Nanobody edits against a ferredoxin domain

The surface this nanobody covers combines acidic loops with hydrophobic side chains and exposed backbone around a helix end. It belongs to a (2Fe-2S) ferredoxin domain-containing protein from Fervidobacterium. All structures and outcomes here are computed, with changes in binding reflecting a model's assessment of each interface rather than measurements.

Target: MVEIHVCVVGCCKENGGLNIRDEFLRLAKQMGFQEEVKIVEAECLGTCKYRPSVMVTDGEKKYYYGMMNTDVVKDILKYHLGLIKDTKTFENNLVKVETDK

Starting nanobody: QVQLQESGGGLVQAGGSLRLSCKASGIISGIMHMTWYRQAPGKERELVALITSYGTATTVDSVKGRFTISRDNVQNTVYLEMNNLKPEDTAVYYCNAFDYRRREHYWGQGTQVTVSS

Numbering runs sequentially along each chain, not by an antibody scheme. Edited residues belong to the binder, and the residues they touch to the target. Each round modifies the incumbent, the best design so far.

Round 1. T52 hydrogen-bonds to E36, S53 grazes it, F98 rests on L81 and G82, and R103 salt-bridges D58. Is T52->S + S53->E + F98->M + R103->K likely to strengthen binding? Result: No, it probably weakens it greatly. No reliable pose emerges. A new carboxylate near target E36 may be repelled, but no edit is tested alone.

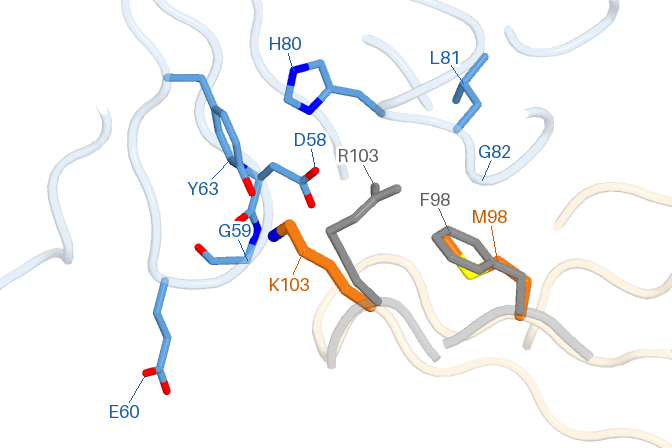
R103->K and F98->M on the earlier pose near D58, L81 and G82, with old side chains gray, new ones orange and target residues blue. In every panel, a dashed line is a polar contact in that particular model; a bond that most other predictions lack is treated as absent in the text.

Round 2. M32, in CDR1, lies against E36 and L81. Is the M32->L variant a stronger or weaker binder than the incumbent? Result: Stronger, by prediction, and it takes over. L32 also reaches V2 and F33, and the binder's 53–54 backbone bonds to E36, although R103 loses D58. Branched leucine may fit this largely hydrophobic patch better.

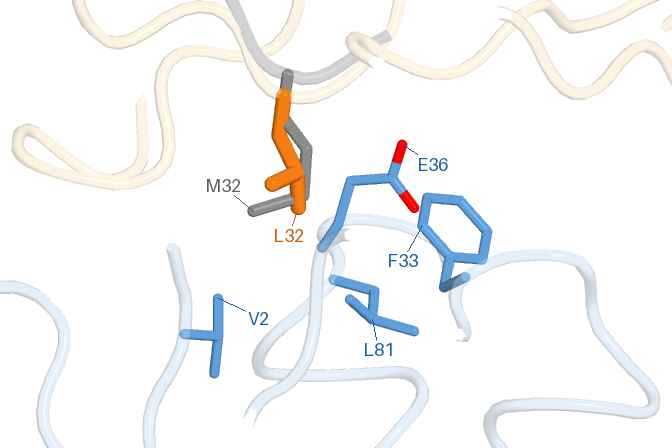
M32->L among target V2, F33, E36 and L81.

Round 3. R103, in CDR3, leans on Y79 and hydrogen-bonds to its side chain and backbone. How does R103->L fare against the incumbent? Result: It fares far worse in the model, which cannot place it confidently. Leucine cannot make those bonds, which this design may depend on.

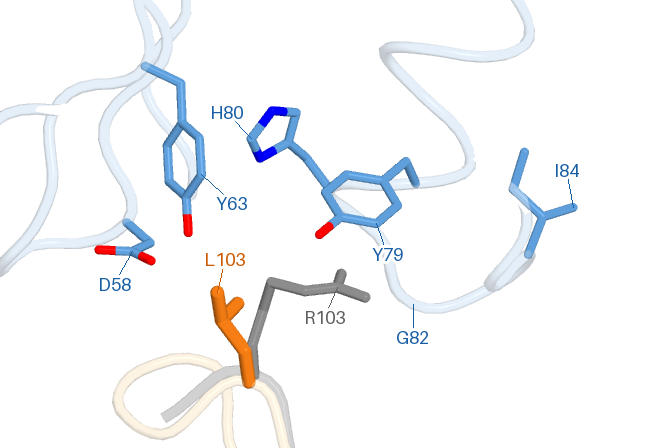
R103->L on the earlier pose, near target Y79.

Round 4. Y54 covers E35 and E36, while R103 bonds to Y79. How does Y54->N + R103->W affect recognition of the target? Result: Predicted recognition suffers badly. With no dependable pose, the cause is unclear, though bulky tryptophan may replace arginine poorly.

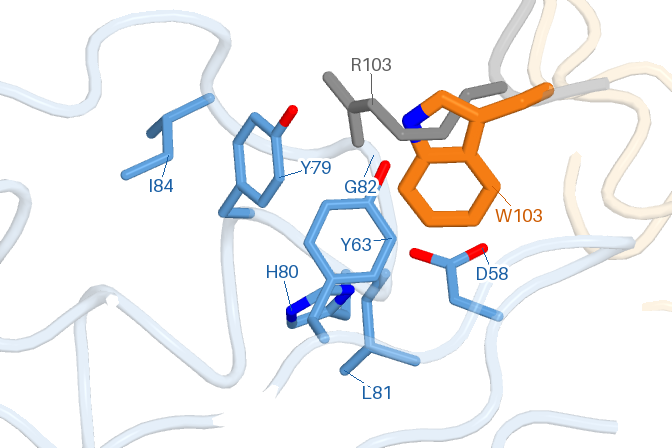
R103->W near target Y63, Y79 and H80.

Round 5. T52, in CDR2, touches F33 and hydrogen-bonds to E36. Is T52->V likely to strengthen binding? Result: No, it probably weakens it sharply, and the pose becomes uncertain. Valine keeps threonine's shape but swaps its hydroxyl for a methyl, suggesting that the bond to E36 matters.

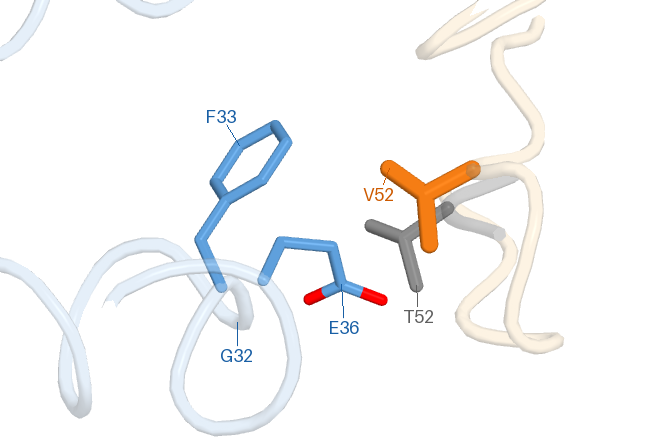
T52->V beside target F33 and E36.

Round 6. L32 contacts V2, F33, E36 and L81; Y100 lies on M1, V2 and D58, bonding to M1's backbone. Does L32->I + Y100->E give a stronger or weaker binder? Result: Much weaker, the model predicts, with no settled pose. Glutamate removes a ring and brings negative charge toward target D58, but isoleucine could also contribute.

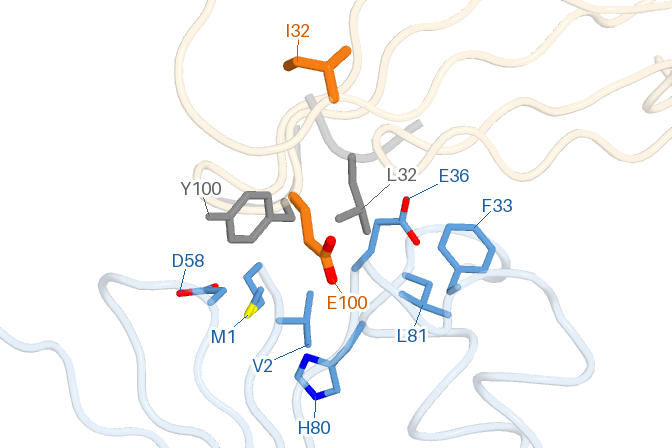
Y100->E and L32->I on the earlier pose, near M1, V2, E36 and D58.

Round 7. G30 has no steady contact, H33 touches F33 and bonds to L81's backbone, Y54 covers E35 and E36, and F98 rests on L81 and G82. How does G30->S + H33->Y + Y54->G + F98->Y fare? Result: It fares better computationally, and all four edits carry forward. Y33 bonds to the backbones of both L81 and G82, G54 retains a backbone bond to E36, and Y98 packs as before. S30 stays free, while L32 loses F33 and L81. Tyrosine's longer reach at 33 may help, though the credit cannot be divided.

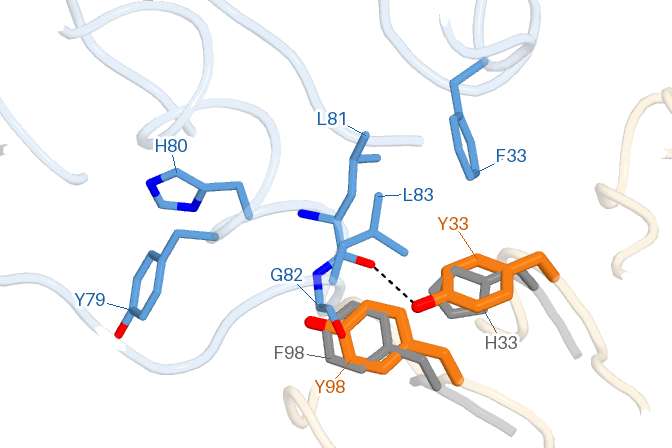
H33->Y and F98->Y near target F33, L81 and G82.

Round 8. S30 is free, L32 and G54 contact E36, and Y33 bonds to L81 and G82. What does S30->G + L32->M + Y33->H + G54->Y do to recognition? Result: Modelled recognition suffers. H33 misses G82, S53 loses its E36 bond and Y100 leaves V2 and D58, despite extra packing by M32 and Y54 and a restored R103–D58 salt bridge. This is the starting design plus Y98, so that tyrosine alone seems insufficient.

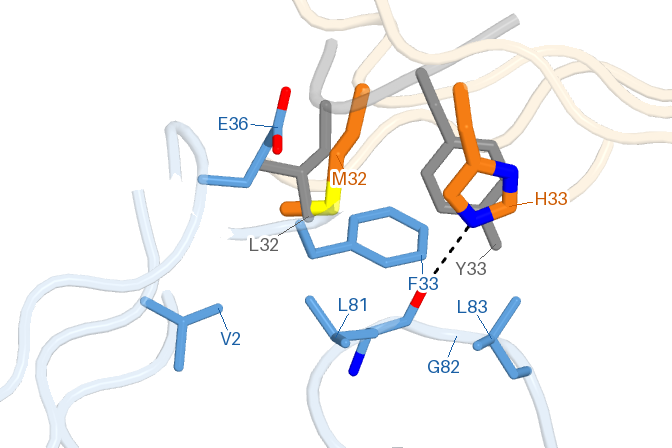
Y33->H and L32->M near target F33, E36, L81 and G82.

Round 9. Y33 bonds to L81 and G82, T52 and S53 bond to E36, and R101 brushes D58 and E60. Is Y33->F + T52->E + S53->D + R101->Y likely to strengthen binding? Result: No, it probably weakens it greatly. The model finds no convincing pose, plausibly because two carboxylates replace the hydroxyls facing acidic E36.

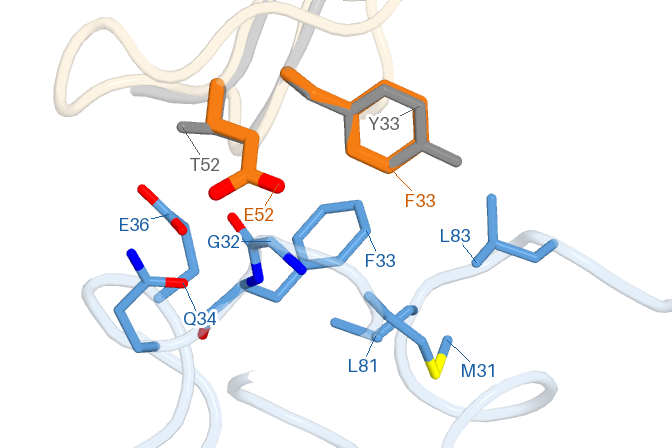
Y33->F and T52->E on the earlier pose, near target F33, E36 and L81.

Round 10. S53 hydrogen-bonds to E36. Is the S53->T variant stronger or weaker? Result: Neither; it is predicted to be about on par, and the incumbent stays. T53 only grazes E36, so this particular bond appears dispensable.

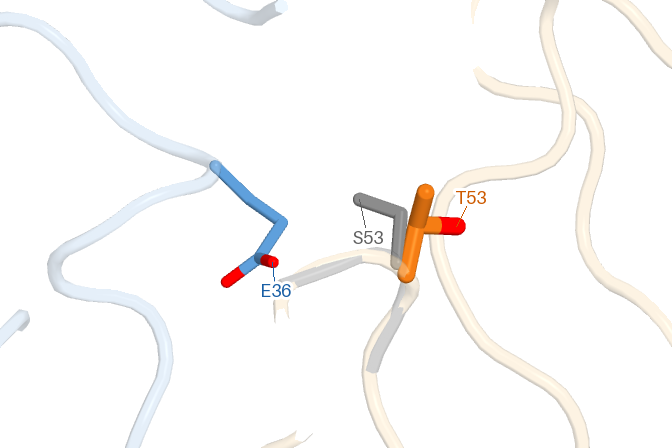
S53->T beside target E36.

Round 11. Y33 bonds to L81 and G82, S53 and G54 to E36, and Y100 to M1. How does Y33->R + S53->L + G54->S + Y100->N fare? Result: It fares far worse in prediction, without a trustworthy pose. Losing two aromatic rings could explain this, but three contact areas change together.

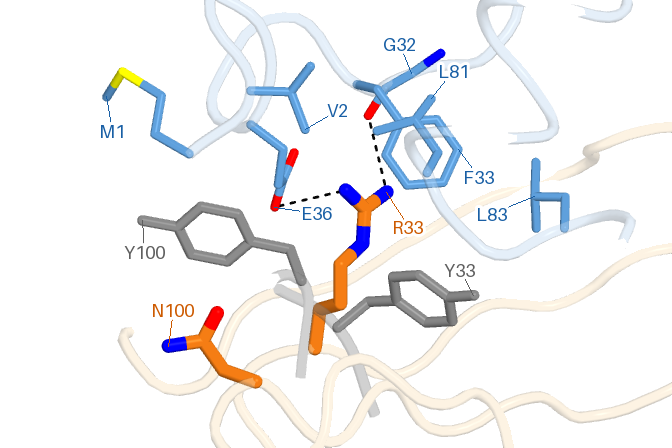
Y33->R and Y100->N near target M1, V2, F33 and L81.

Round 12. T56 touches G32, and Y100 spans M1, V2 and D58. What is the effect of T56->L + Y100->F on recognition? Result: Computed recognition suffers badly. L56 still touches G32, but F100 only packs on M1, without the backbone bond. Binder L50 also loses F33, while R103 regains D58. The missing tyrosine hydroxyl is a plausible cause, though not isolated.

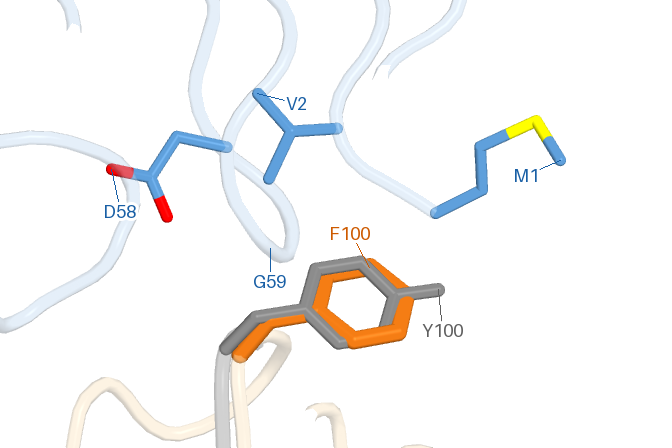
Y100->F near target M1, V2 and D58.

Round 13. L32 rests on E36, while Y33 packs against F33 and bonds to L81 and G82. Is L32->N + Y33->I likely to strengthen binding? Result: No, it probably weakens it severely, leaving no clear pose. Asparagine may be too polar here, and isoleucine offers neither ring nor hydroxyl.

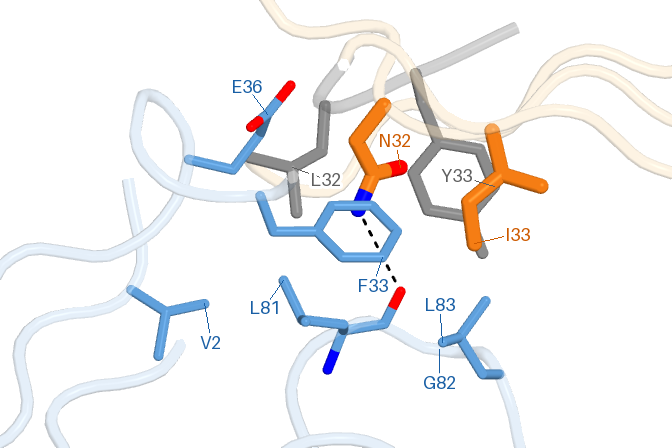
Y33->I and L32->N near target F33, E36 and L81.

Round 14. Y33 lies against target F33 and bonds to the backbones of L81 and G82. Is the Y33->F variant stronger or weaker? Result: Weaker, in the model. The ring keeps F33 and reaches L83, but both bonds vanish, and Y100 slips off V2 and D58. Only a hydroxyl is removed, so its bonds appear worth more than the added packing.

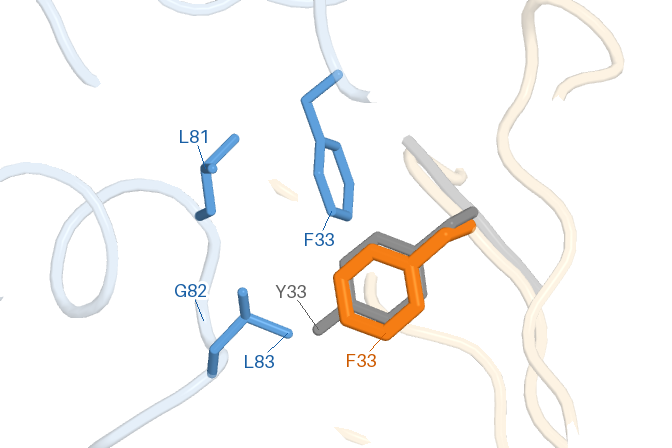
Y33->F beside target F33, L81, G82 and L83.

Round 15. Y33 bonds to L81 and G82, and G54's backbone bonds to E36. How does Y33->D + G54->P fare? Result: It is predicted to fare far worse, with its placement unresolved. Aspartate puts charge beside hydrophobic target F33, and proline lacks a backbone NH; either could be responsible.

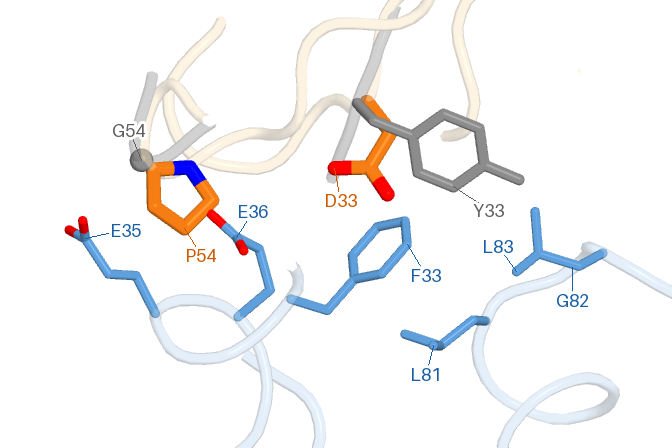
Y33->D and G54->P on the earlier pose, near target F33, E36 and L81.

Round 16. L32 packs against E36. How does L32->R affect recognition? Result: Predicted recognition suffers greatly, and no firm pose remains. Although E36 offers an opposite charge, arginine is probably too long or polar for the space near target V2 and L81.

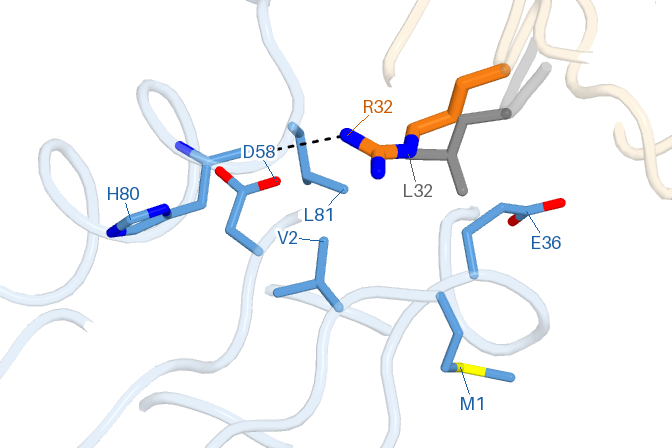
L32->R near target V2, E36 and L81.

Round 17. L50 touches F33, and R103 leans on Y79 and bonds to its backbone. Is L50->M + R103->L likely to strengthen binding? Result: Yes, likely, and both edits are kept. M50 hardly meets F33, L103 packs on Y79, and T56 leaves G32. Y98 gains packing and a backbone bond with H80, and R101 salt-bridges E60. These contacts may compensate for losing arginine. R103->L alone fares far worse in round 3, so its effect seems to depend on M50 or the round 7 edits.

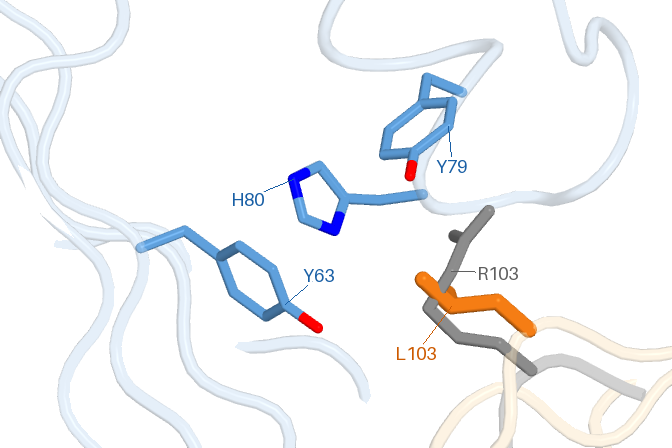
R103->L near target Y63, Y79 and H80.

The round 17 design is the best overall, predicted to be far better than the start, with a confidently modelled interface. It carries G30->S + M32->L + H33->Y + L50->M + Y54->G + F98->Y + R103->L.

Final nanobody: QVQLQESGGGLVQAGGSLRLSCKASGIISSILYMTWYRQAPGKERELVAMITSGGTATTVDSVKGRFTISRDNVQNTVYLEMNNLKPEDTAVYYCNAYDYRRLEHYWGQGTQVTVSS

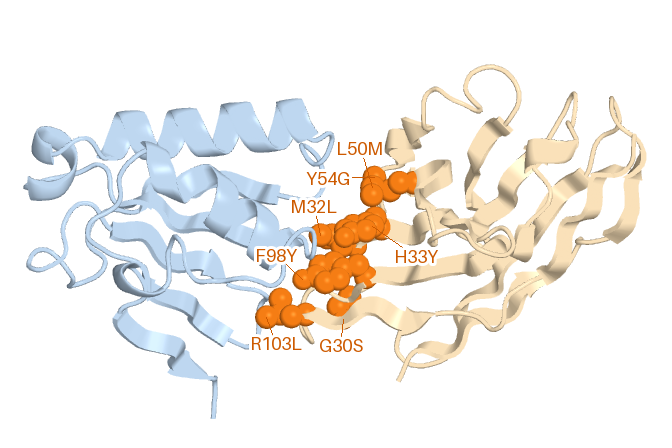
The final complex, target pale blue and binder pale orange, with side chains that differ from the start as orange spheres.

What does this target want? The predictions favor hydroxyls backed by hydrophobic packing. The clearest cases are binder T52, bonding to target E36, and binder Y33, lying on target F33 and bonding to L81's backbone. Leucine suits binder position 32, while 53 accepts serine or threonine. In the best design's CDR3, Y98 and H105 bond to backbone in the target's H80–G82 stretch, Y100 covers M1, V2 and D58, and R101 pairs with E60, though their separate contributions are untested. Position 103 meets target Y79 with arginine or, in the right context, leucine.

The predictions disfavor removing the hydroxyl at binder position 33 or 52 and placing arginine at 32. Less certainly, because the edits come in groups, they argue against replacing Y100 or adding acidic side chains near target E36 and D58.